User: The target is the DNA primase/nucleoside triphosphatase C-terminal domain-containing protein from Eubacteriales.

Target sequence, possibly a single domain: MLNVNAIENDLYAKVCDGFAEYAEKRLIKYQSVLDFLRATDLKAIVNLTTGQVYELYVGFCESRGYEKLEHTVFSRTICECGFQTHHLIKTVNGKRKKNIYFTMW

Starting antibody Fv, numbered sequentially along each chain: VH: EVQLVESGGGLVQPGGSLRLSCAASGFTFDYDIVHWVRQSPGKGLEWVARIVTGNGKTRYADSVKGRFTISADTSKNTAYLQMNSLRAEDTAIYYCSRADPYLYDALAYWGQGTLVTVSS VL: DIQMTQSPILLSASVGDRVTITCRASQDILAALAWYQQRTNGSPRLLIYSSSNLQSGVPSRFSGSRSGTDFTLTISSLQPEDEADYYCQQNLRTPWTFGAGTKVEIK

Modelled complex:
Amino acid sequence: MLNVNAIENDLYAKVCDGFAEYAEKRLIKYQSVLDFLRATDLKAIVNLTTGQVYELYVGFCESRGYEKLEHTVFSRTICECGFQTHHLIKTVNGKRKKNIYFTMW
Amino acid sequence: EVQLVESGGGLVQPGGSLRLSCAASGFTFDYDIVHWVRQSPGKGLEWVARIVTGNGKTRYADSVKGRFTISADTSKNTAYLQMNSLRAEDTAIYYCSRADPYLYDALAYWGQGTLVTVSS
Amino acid sequence: DIQMTQSPILLSASVGDRVTITCRASQDILAALAWYQQRTNGSPRLLIYSSSNLQSGVPSRFSGSRSGTDFTLTISSLQPEDEADYYCQQNLRTPWTFGAGTKVEIK
């Protein structure tokens, strides 16, 4: 399993600041994503598949009564703020599997 | 300095009604998430209901749907739980709790609890 | 509904011991798991959120970890004031369910 501890709070702070600026430009449409990013540890984001991160976002929206964005809109929004997606191979349930992950580079 | 104080508990017969209050201080109910969670010896901690004060959206546990109503009055900085058609299994200490949005809505603030006893 | 199975139900240990409490989710809840402490006659107190993040004001001897659907609360060196009941709670999907609790006693 990749160790993402090298992705530190500095990168997380930049993502949060960049996304806040982005959300202001798009008005309140993306408030749920902004709040989610501010509520969520960067380690949780980069250690989950993009689908798992989306499910965590959906759970957050359920808790707060937000109308969730669709997965593709959510992923695009996050990537516009500095995340990228990559296919990575990680061990899942004892098997090596290729999945898509959010990354900061 | 965030404080939550529950009140309104007491003894009530099956089929009766009771209204619990949760008075908040140290913050203003704008876009807050308030939960009711109850605790009994038989069932431990059980989530009961949640309200989002900013948009008024509610959720209920299946065990209380149709009998309990959660509400909030922002002018009084108070949340309420109206409990109707009470049953013996509703006997519990009732806590109100506030989720912290920066902690993935974990329940960071709790009141002292108020006891509801439903008995003949 | 997501069931949270907590073990052990009762744990007796000495001051200074390393204490481990386990919570298993019946479905994948990702990292959406909180730990609470409740002392006798007290209200629950948040210790850990999102499976591994320490709440402000909680001593560093407390830590949380996740392996799949198995979650662990660890007290690295048990102190007298840690005598309490401990509960896990998943908060990914409604209804937000708690484990049955673990009572930690000092020998």

Advisor: Every structure here, and every gain, loss or tie in binding, is a computational estimate rather than a measurement.

User: After heavy Asp105Asn, does predicted binding go down?

Advisor: Yes, steeply. Heavy Asp105, in CDR-H3, forms a salt bridge with target Arg64, hydrogen-bonds to target Ser63 and rests against both. Asparagine is similar in size but neutral, so the charge probably matters. The mutant cannot be placed reliably on the target, leaving its contacts unknown, and the starting antibody remains the working design.

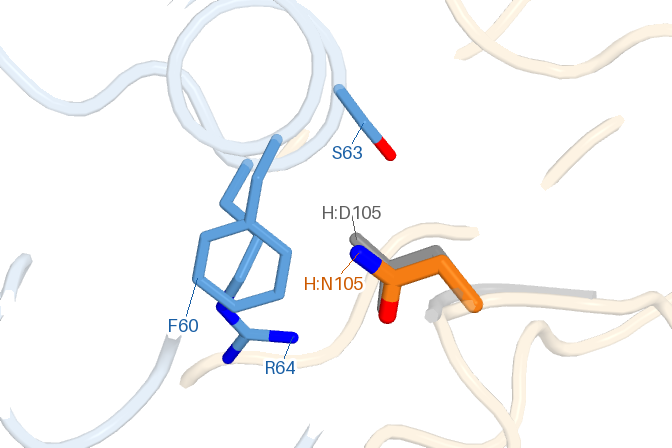
Heavy Asp105Asn is laid onto the earlier pose near target Phe60, Ser63 and Arg64, with the old side chain gray, the new one orange and target residues blue. Only one of the repeated predictions is pictured each time, with dashes for its possible hydrogen bonds; the text goes by what most predictions agree on, which may be fewer bonds.

User: Could heavy Leu103Met weaken the interaction?

Advisor: Unlikely; it should stay similar. This CDR-H3 position only grazes target Ala39 with either side chain, so exchanging hydrophobic residues seems to matter little. Leucine stays.

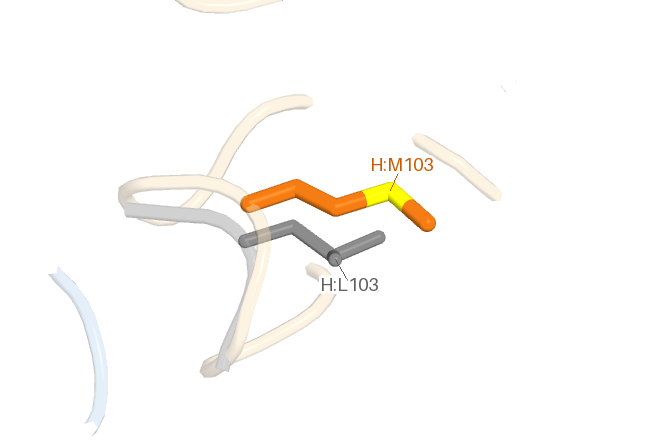
Heavy Leu103Met is shown with no target residue near enough to draw.

User: Does light Leu30Ile give the target a stronger partner?

Advisor: Yes, a stronger one is predicted. Light Leu30, in CDR-L1, lies against Gln52, Glu55 and Leu56 on a target helix. Isoleucine keeps those contacts and adds target Leu48 in a loop, suggesting that its branching fits this partly hydrophobic patch better.

Elsewhere, light Thr94 gains a backbone hydrogen bond to target Glu62, heavy Tyr102 leaves target Arg38, and heavy Tyr104 trades its contacts with target Leu56 for a hydrogen bond to the target Asp41 backbone. This mutant becomes the working design.

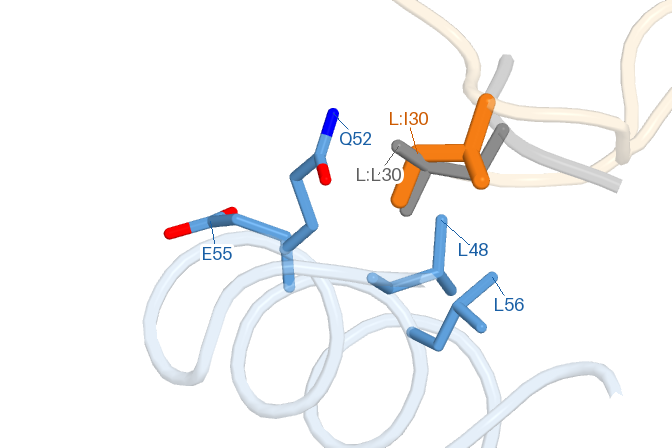
Light Leu30Ile is shown with target Leu48, Gln52, Glu55 and Leu56.

User: Should the mutant with heavy Ile33Val and heavy Asp105Glu bind worse than the working design?

Advisor: No, it is expected to bind better. In CDR-H1, heavy Ile33 touches target Arg64, while the smaller valine touches target Ser63 as well. Heavy Glu105 keeps aspartate's hydrogen bond to Ser63 and salt bridge with Arg64, and its longer side chain also lies against Arg64 and target Phe60. Heavy Tyr31 and Pro101 form new contacts with Arg64, though backbone-mediated hydrogen bonds linking it to heavy Asn55 and Pro101 disappear.

Closer packing around a preserved charge pair may explain the gain, but neither substitution can be credited alone. Both are carried forward.

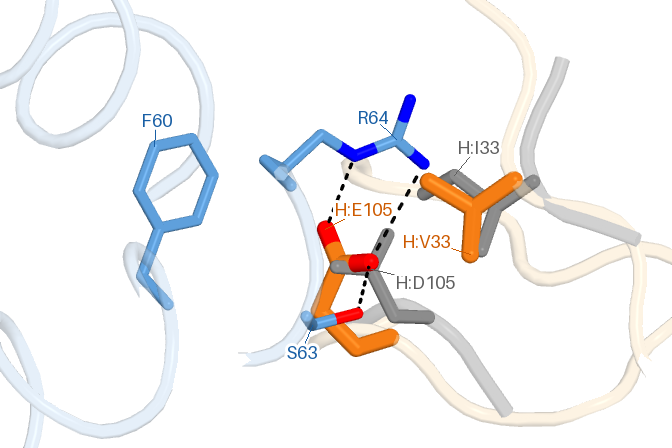
Heavy Ile33Val and Asp105Glu are shown with target Phe60, Ser63 and Arg64.

User: With heavy Arg50Leu, does predicted binding fall?

Advisor: Yes, it falls. Heavy Arg50, in CDR-H2, hydrogen-bonds to the backbone of target Glu62 and Ser63. Leucine has no side-chain donor and hardly reaches them. Heavy Arg59 picks up a bond to the Glu62 backbone, apparently too little to compensate, and light Trp96 loses touch with that glutamate. Arginine stays.

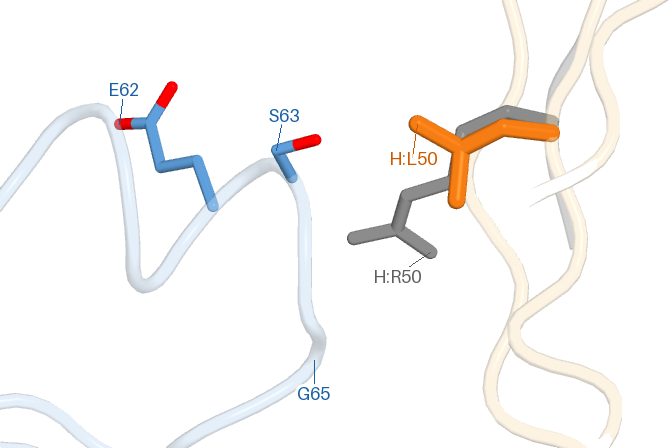
Heavy Arg50Leu is shown with target Glu62, Ser63 and Gly65.

User: Could light Asn53Lys weaken the interaction?

Advisor: Probably not; the prediction is about level. In the working design, light Asn53 in CDR-L2 has no lasting target contact. Lysine forms a salt bridge with Asp41 in a target loop, but the cost of shedding water and restraining a flexible side chain may cancel the benefit. It is not adopted.

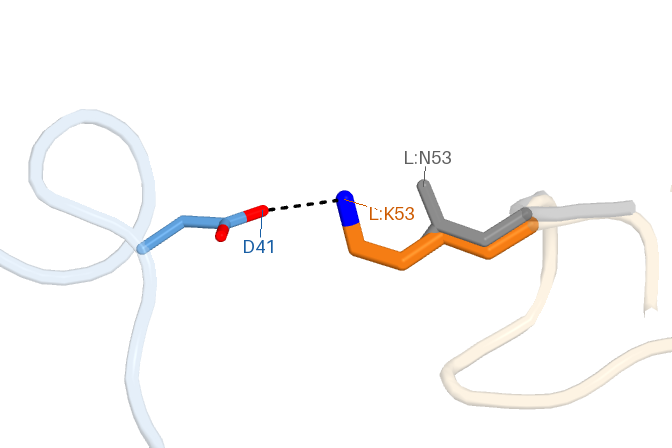
Light Asn53Lys is shown with target Asp41.

User: Does light Trp96Phe make a stronger partner than the working design?

Advisor: No, a weaker one is predicted. Light Trp96, in CDR-L3, covers target Glu62 and Ser63, whereas phenylalanine meets only Ser63. The smaller ring probably fills this space less well. Heavy Tyr102 and Tyr104 also shift back toward target Arg38 and Leu56, respectively. Tryptophan is retained.

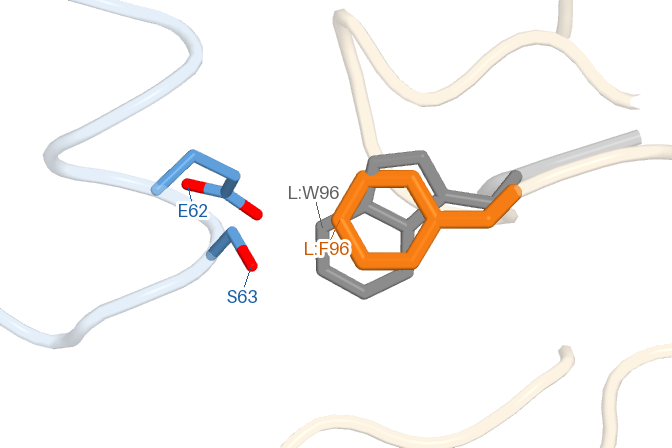
Light Trp96Phe is shown with target Glu62 and Ser63.

User: Should the heavy Asn55Leu mutant bind worse?

Advisor: No, it should bind about the same. Heavy Asn55, in CDR-H2, skims target Arg64 and Gly65, and leucine skims only Gly65. The heavy CDR-H3 tyrosines shift much as they do with light Trp96Phe, so that movement alone is a poor guide to the outcome. The working design is unchanged.

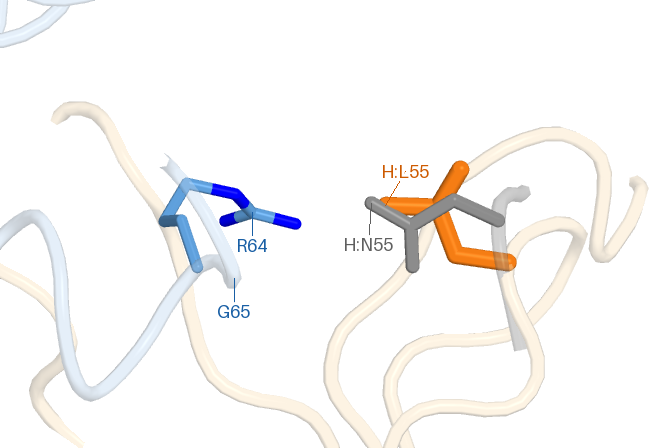
Heavy Asn55Leu is shown with target Arg64 and Gly65.

User: After heavy Tyr104Trp, does predicted binding go down?

Advisor: No, it stays roughly level. Heavy Tyr104, in CDR-H3, rests on target Thr40 and hydrogen-bonds to the target Asp41 backbone. Tryptophan bonds to Thr40 instead and spreads across target Phe36, Ala39, Thr40, Leu56 and Phe60. This largely hydrophobic surface seems to accept either ring, but the contacts do not explain why broader coverage brings no gain. Tyrosine stays.

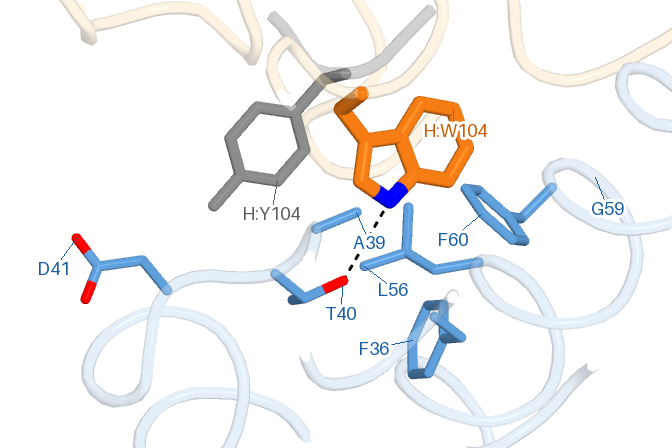
Heavy Tyr104Trp is shown with target Phe36, Ala39, Thr40, Asp41, Leu56, Gly59 and Phe60.

User: Could heavy Val52Asp together with light Arg93Val weaken the interaction?

Advisor: Yes, a large weakening is predicted. Heavy Val52, in CDR-H2, sits against target Arg64. Light Arg93, in CDR-L3, forms a salt bridge with target Glu55, hydrogen-bonds to its backbone and touches target Val58.

No dependable pose emerges for the mutant. Valine cannot supply arginine's polar bonds, and aspartate may be costly to bury even beside an arginine, but either substitution or both could be responsible. Neither is kept.

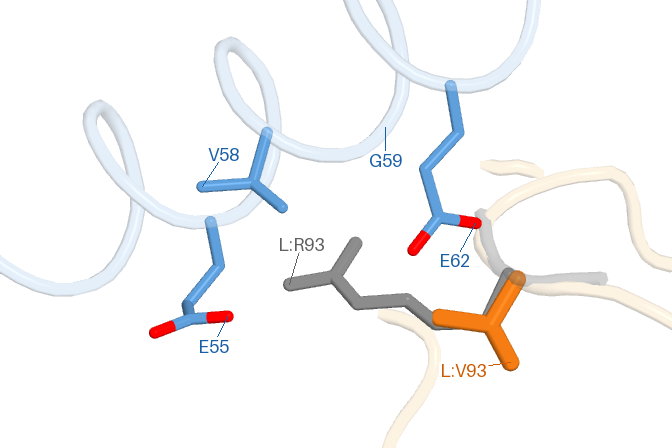
Light Arg93Val is laid onto the earlier pose near target Glu55, Val58, Gly59 and Glu62.

User: Is the heavy Arg59Trp mutant a stronger partner?

Advisor: No, it is modelled as a weaker one. Heavy Arg59, in CDR-H2, only brushes target Glu62, and tryptophan makes no stable target contact. Light Trp96 also loses its contact with Glu62. Arginine may offer a useful positive charge near that glutamate, or the bulky ring may disturb its neighbours. The substitution is dropped.

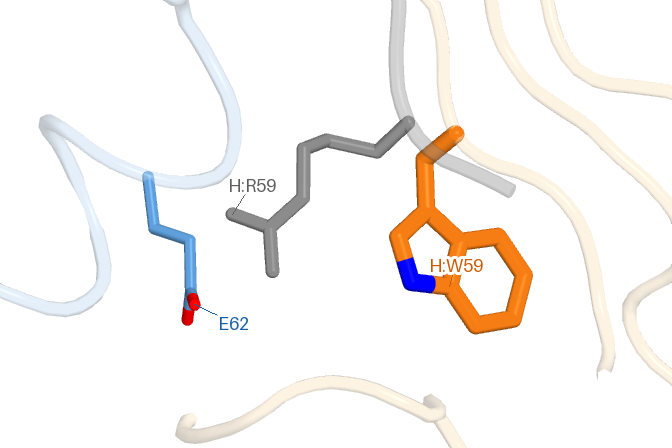
Heavy Arg59Trp is shown with target Glu62.

User: Should heavy Pro101Gly bind worse than the working design?

Advisor: Yes, far worse by prediction. Heavy Pro101, in CDR-H3, presses against target Arg64, while glycine makes only glancing contact with target Arg38, Ala39 and Arg64. Heavy Tyr31 loses its backbone hydrogen bond to Arg64 too. A new backbone bond between heavy Tyr104 and Ala39 does not make up the loss. Proline probably supplies both a packing surface and loop rigidity, and it stays.

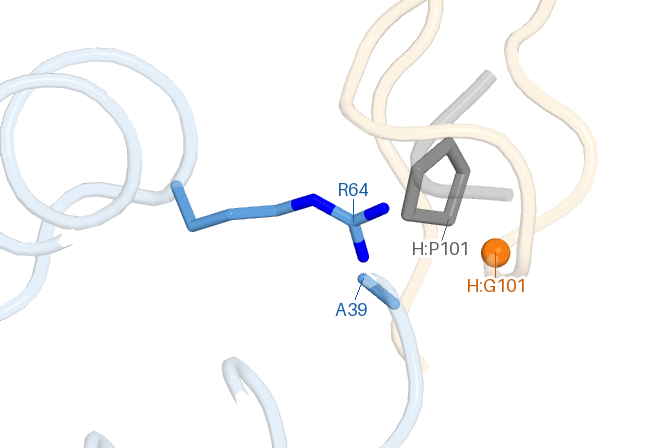
Heavy Pro101Gly is shown with target Ala39 and Arg64.

User: With light Leu92Pro, does predicted binding drop?

Advisor: Yes, sharply. Light Leu92, in CDR-L3, makes a hydrophobic contact with target Leu56. Proline gives this up and merely grazes target Gly59 and Glu62. Next door, light Arg93 loses its bond to the target Glu55 backbone and its contact with target Val58, suggesting that proline also distorts the loop. Leucine is retained.

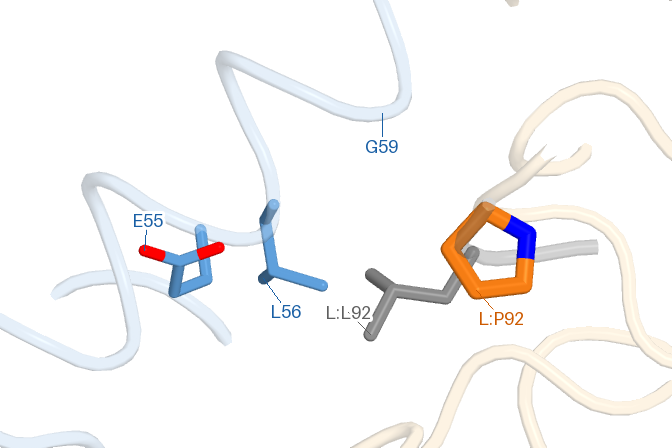
Light Leu92Pro is shown with target Glu55, Leu56 and Gly59.

User: Could heavy Asn55Asp weaken the interaction?

Advisor: Unlikely; it should remain similar. Asparagine lightly touches target Arg64 and Gly65, while aspartate only brushes Gly65 and forms no salt bridge with Arg64. Since leucine is also neutral in effect, this position seems too peripheral for its chemistry to matter much. Asparagine stays.

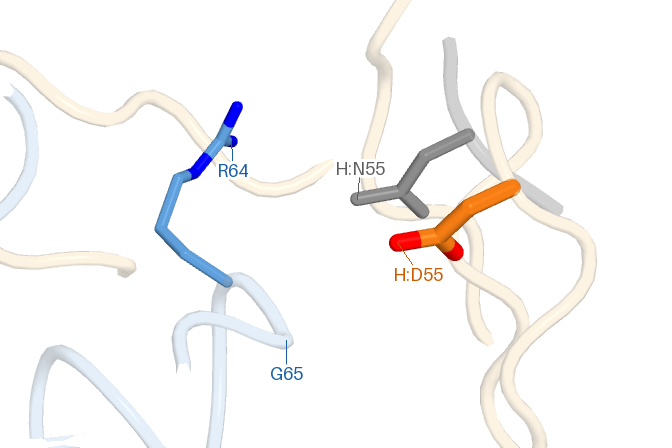
Heavy Asn55Asp is shown with target Arg64 and Gly65.

User: Does light Ala31Ile give the target a stronger partner?

Advisor: Yes, a stronger partner is predicted. Light Ala31, in CDR-L1, has no persistent target contact, but isoleucine reaches target Leu56, joining light Ile30 and Leu92. Burying more of that leucine is the likely benefit. Heavy Tyr104 also moves from target Thr40 and Asp41 to Leu56, although the same shift occurs in mutants that do not improve. The substitution joins the working design.

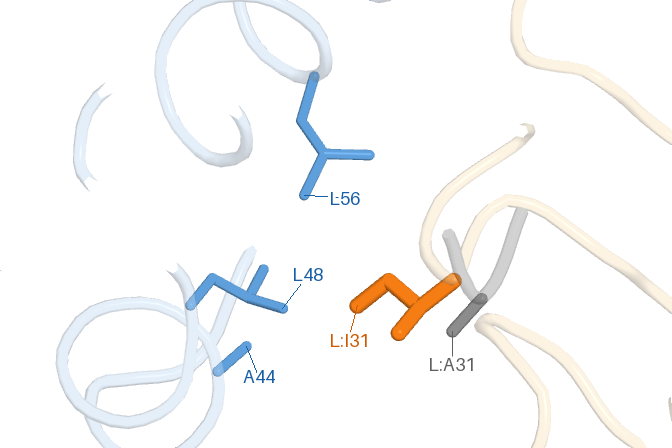
Light Ala31Ile is shown with target Ala44, Leu48 and Leu56.

User: Which design is best overall, and what does this target want from a binder?

Advisor: The best combines heavy Ile33Val and Asp105Glu with light Leu30Ile and Ala31Ile. It has a confidently modelled interface and is predicted to bind far better than the starting antibody.

Final sequence: VH: EVQLVESGGGLVQPGGSLRLSCAASGFTFDYDVVHWVRQSPGKGLEWVARIVTGNGKTRYADSVKGRFTISADTSKNTAYLQMNSLRAEDTAIYYCSRADPYLYEALAYWGQGTLVTVSS VL: DIQMTQSPILLSASVGDRVTITCRASQDIIIALAWYQQRTNGSPRLLIYSSSNLQSGVPSRFSGSRSGTDFTLTISSLQPEDEADYYCQQNLRTPWTFGAGTKVEIK

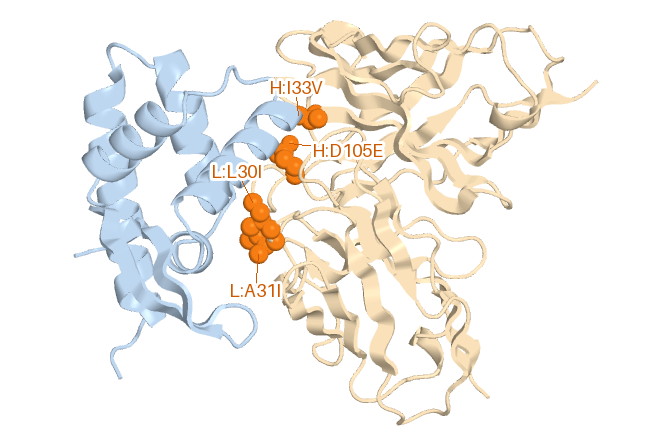
The whole final complex is shown with the target pale blue, the binder pale orange and side chains that differ from the start as orange spheres.

The predictions favor hydrophobic cover around target Leu56, from isoleucines at light 30 and 31 and leucine at light 92. A large aromatic at heavy 104, tyrosine or tryptophan, extends that cover to target Phe36 and Phe60.

Around target Glu62, Ser63 and Arg64, they favor an acidic side chain at heavy 105, the backbone-binding arginine at heavy 50, proline at heavy 101, tryptophan at light 96 and arginine at heavy 59. The best design also packs heavy Val33 and Val52 against target Arg64 and pairs light Arg93 with target Glu55, though their individual contributions are unresolved.

They disfavor neutralizing heavy 105, placing leucine at heavy 50 or tryptophan at heavy 59, shrinking the ring at light 96, and combining heavy Val52Asp with light Arg93Val. Glycine at heavy 101 and proline at light 92 are especially costly. The substitutions tried at heavy 55, heavy 103 and light 53, on the edge of the interface, make little predicted difference, even when one adds a salt bridge.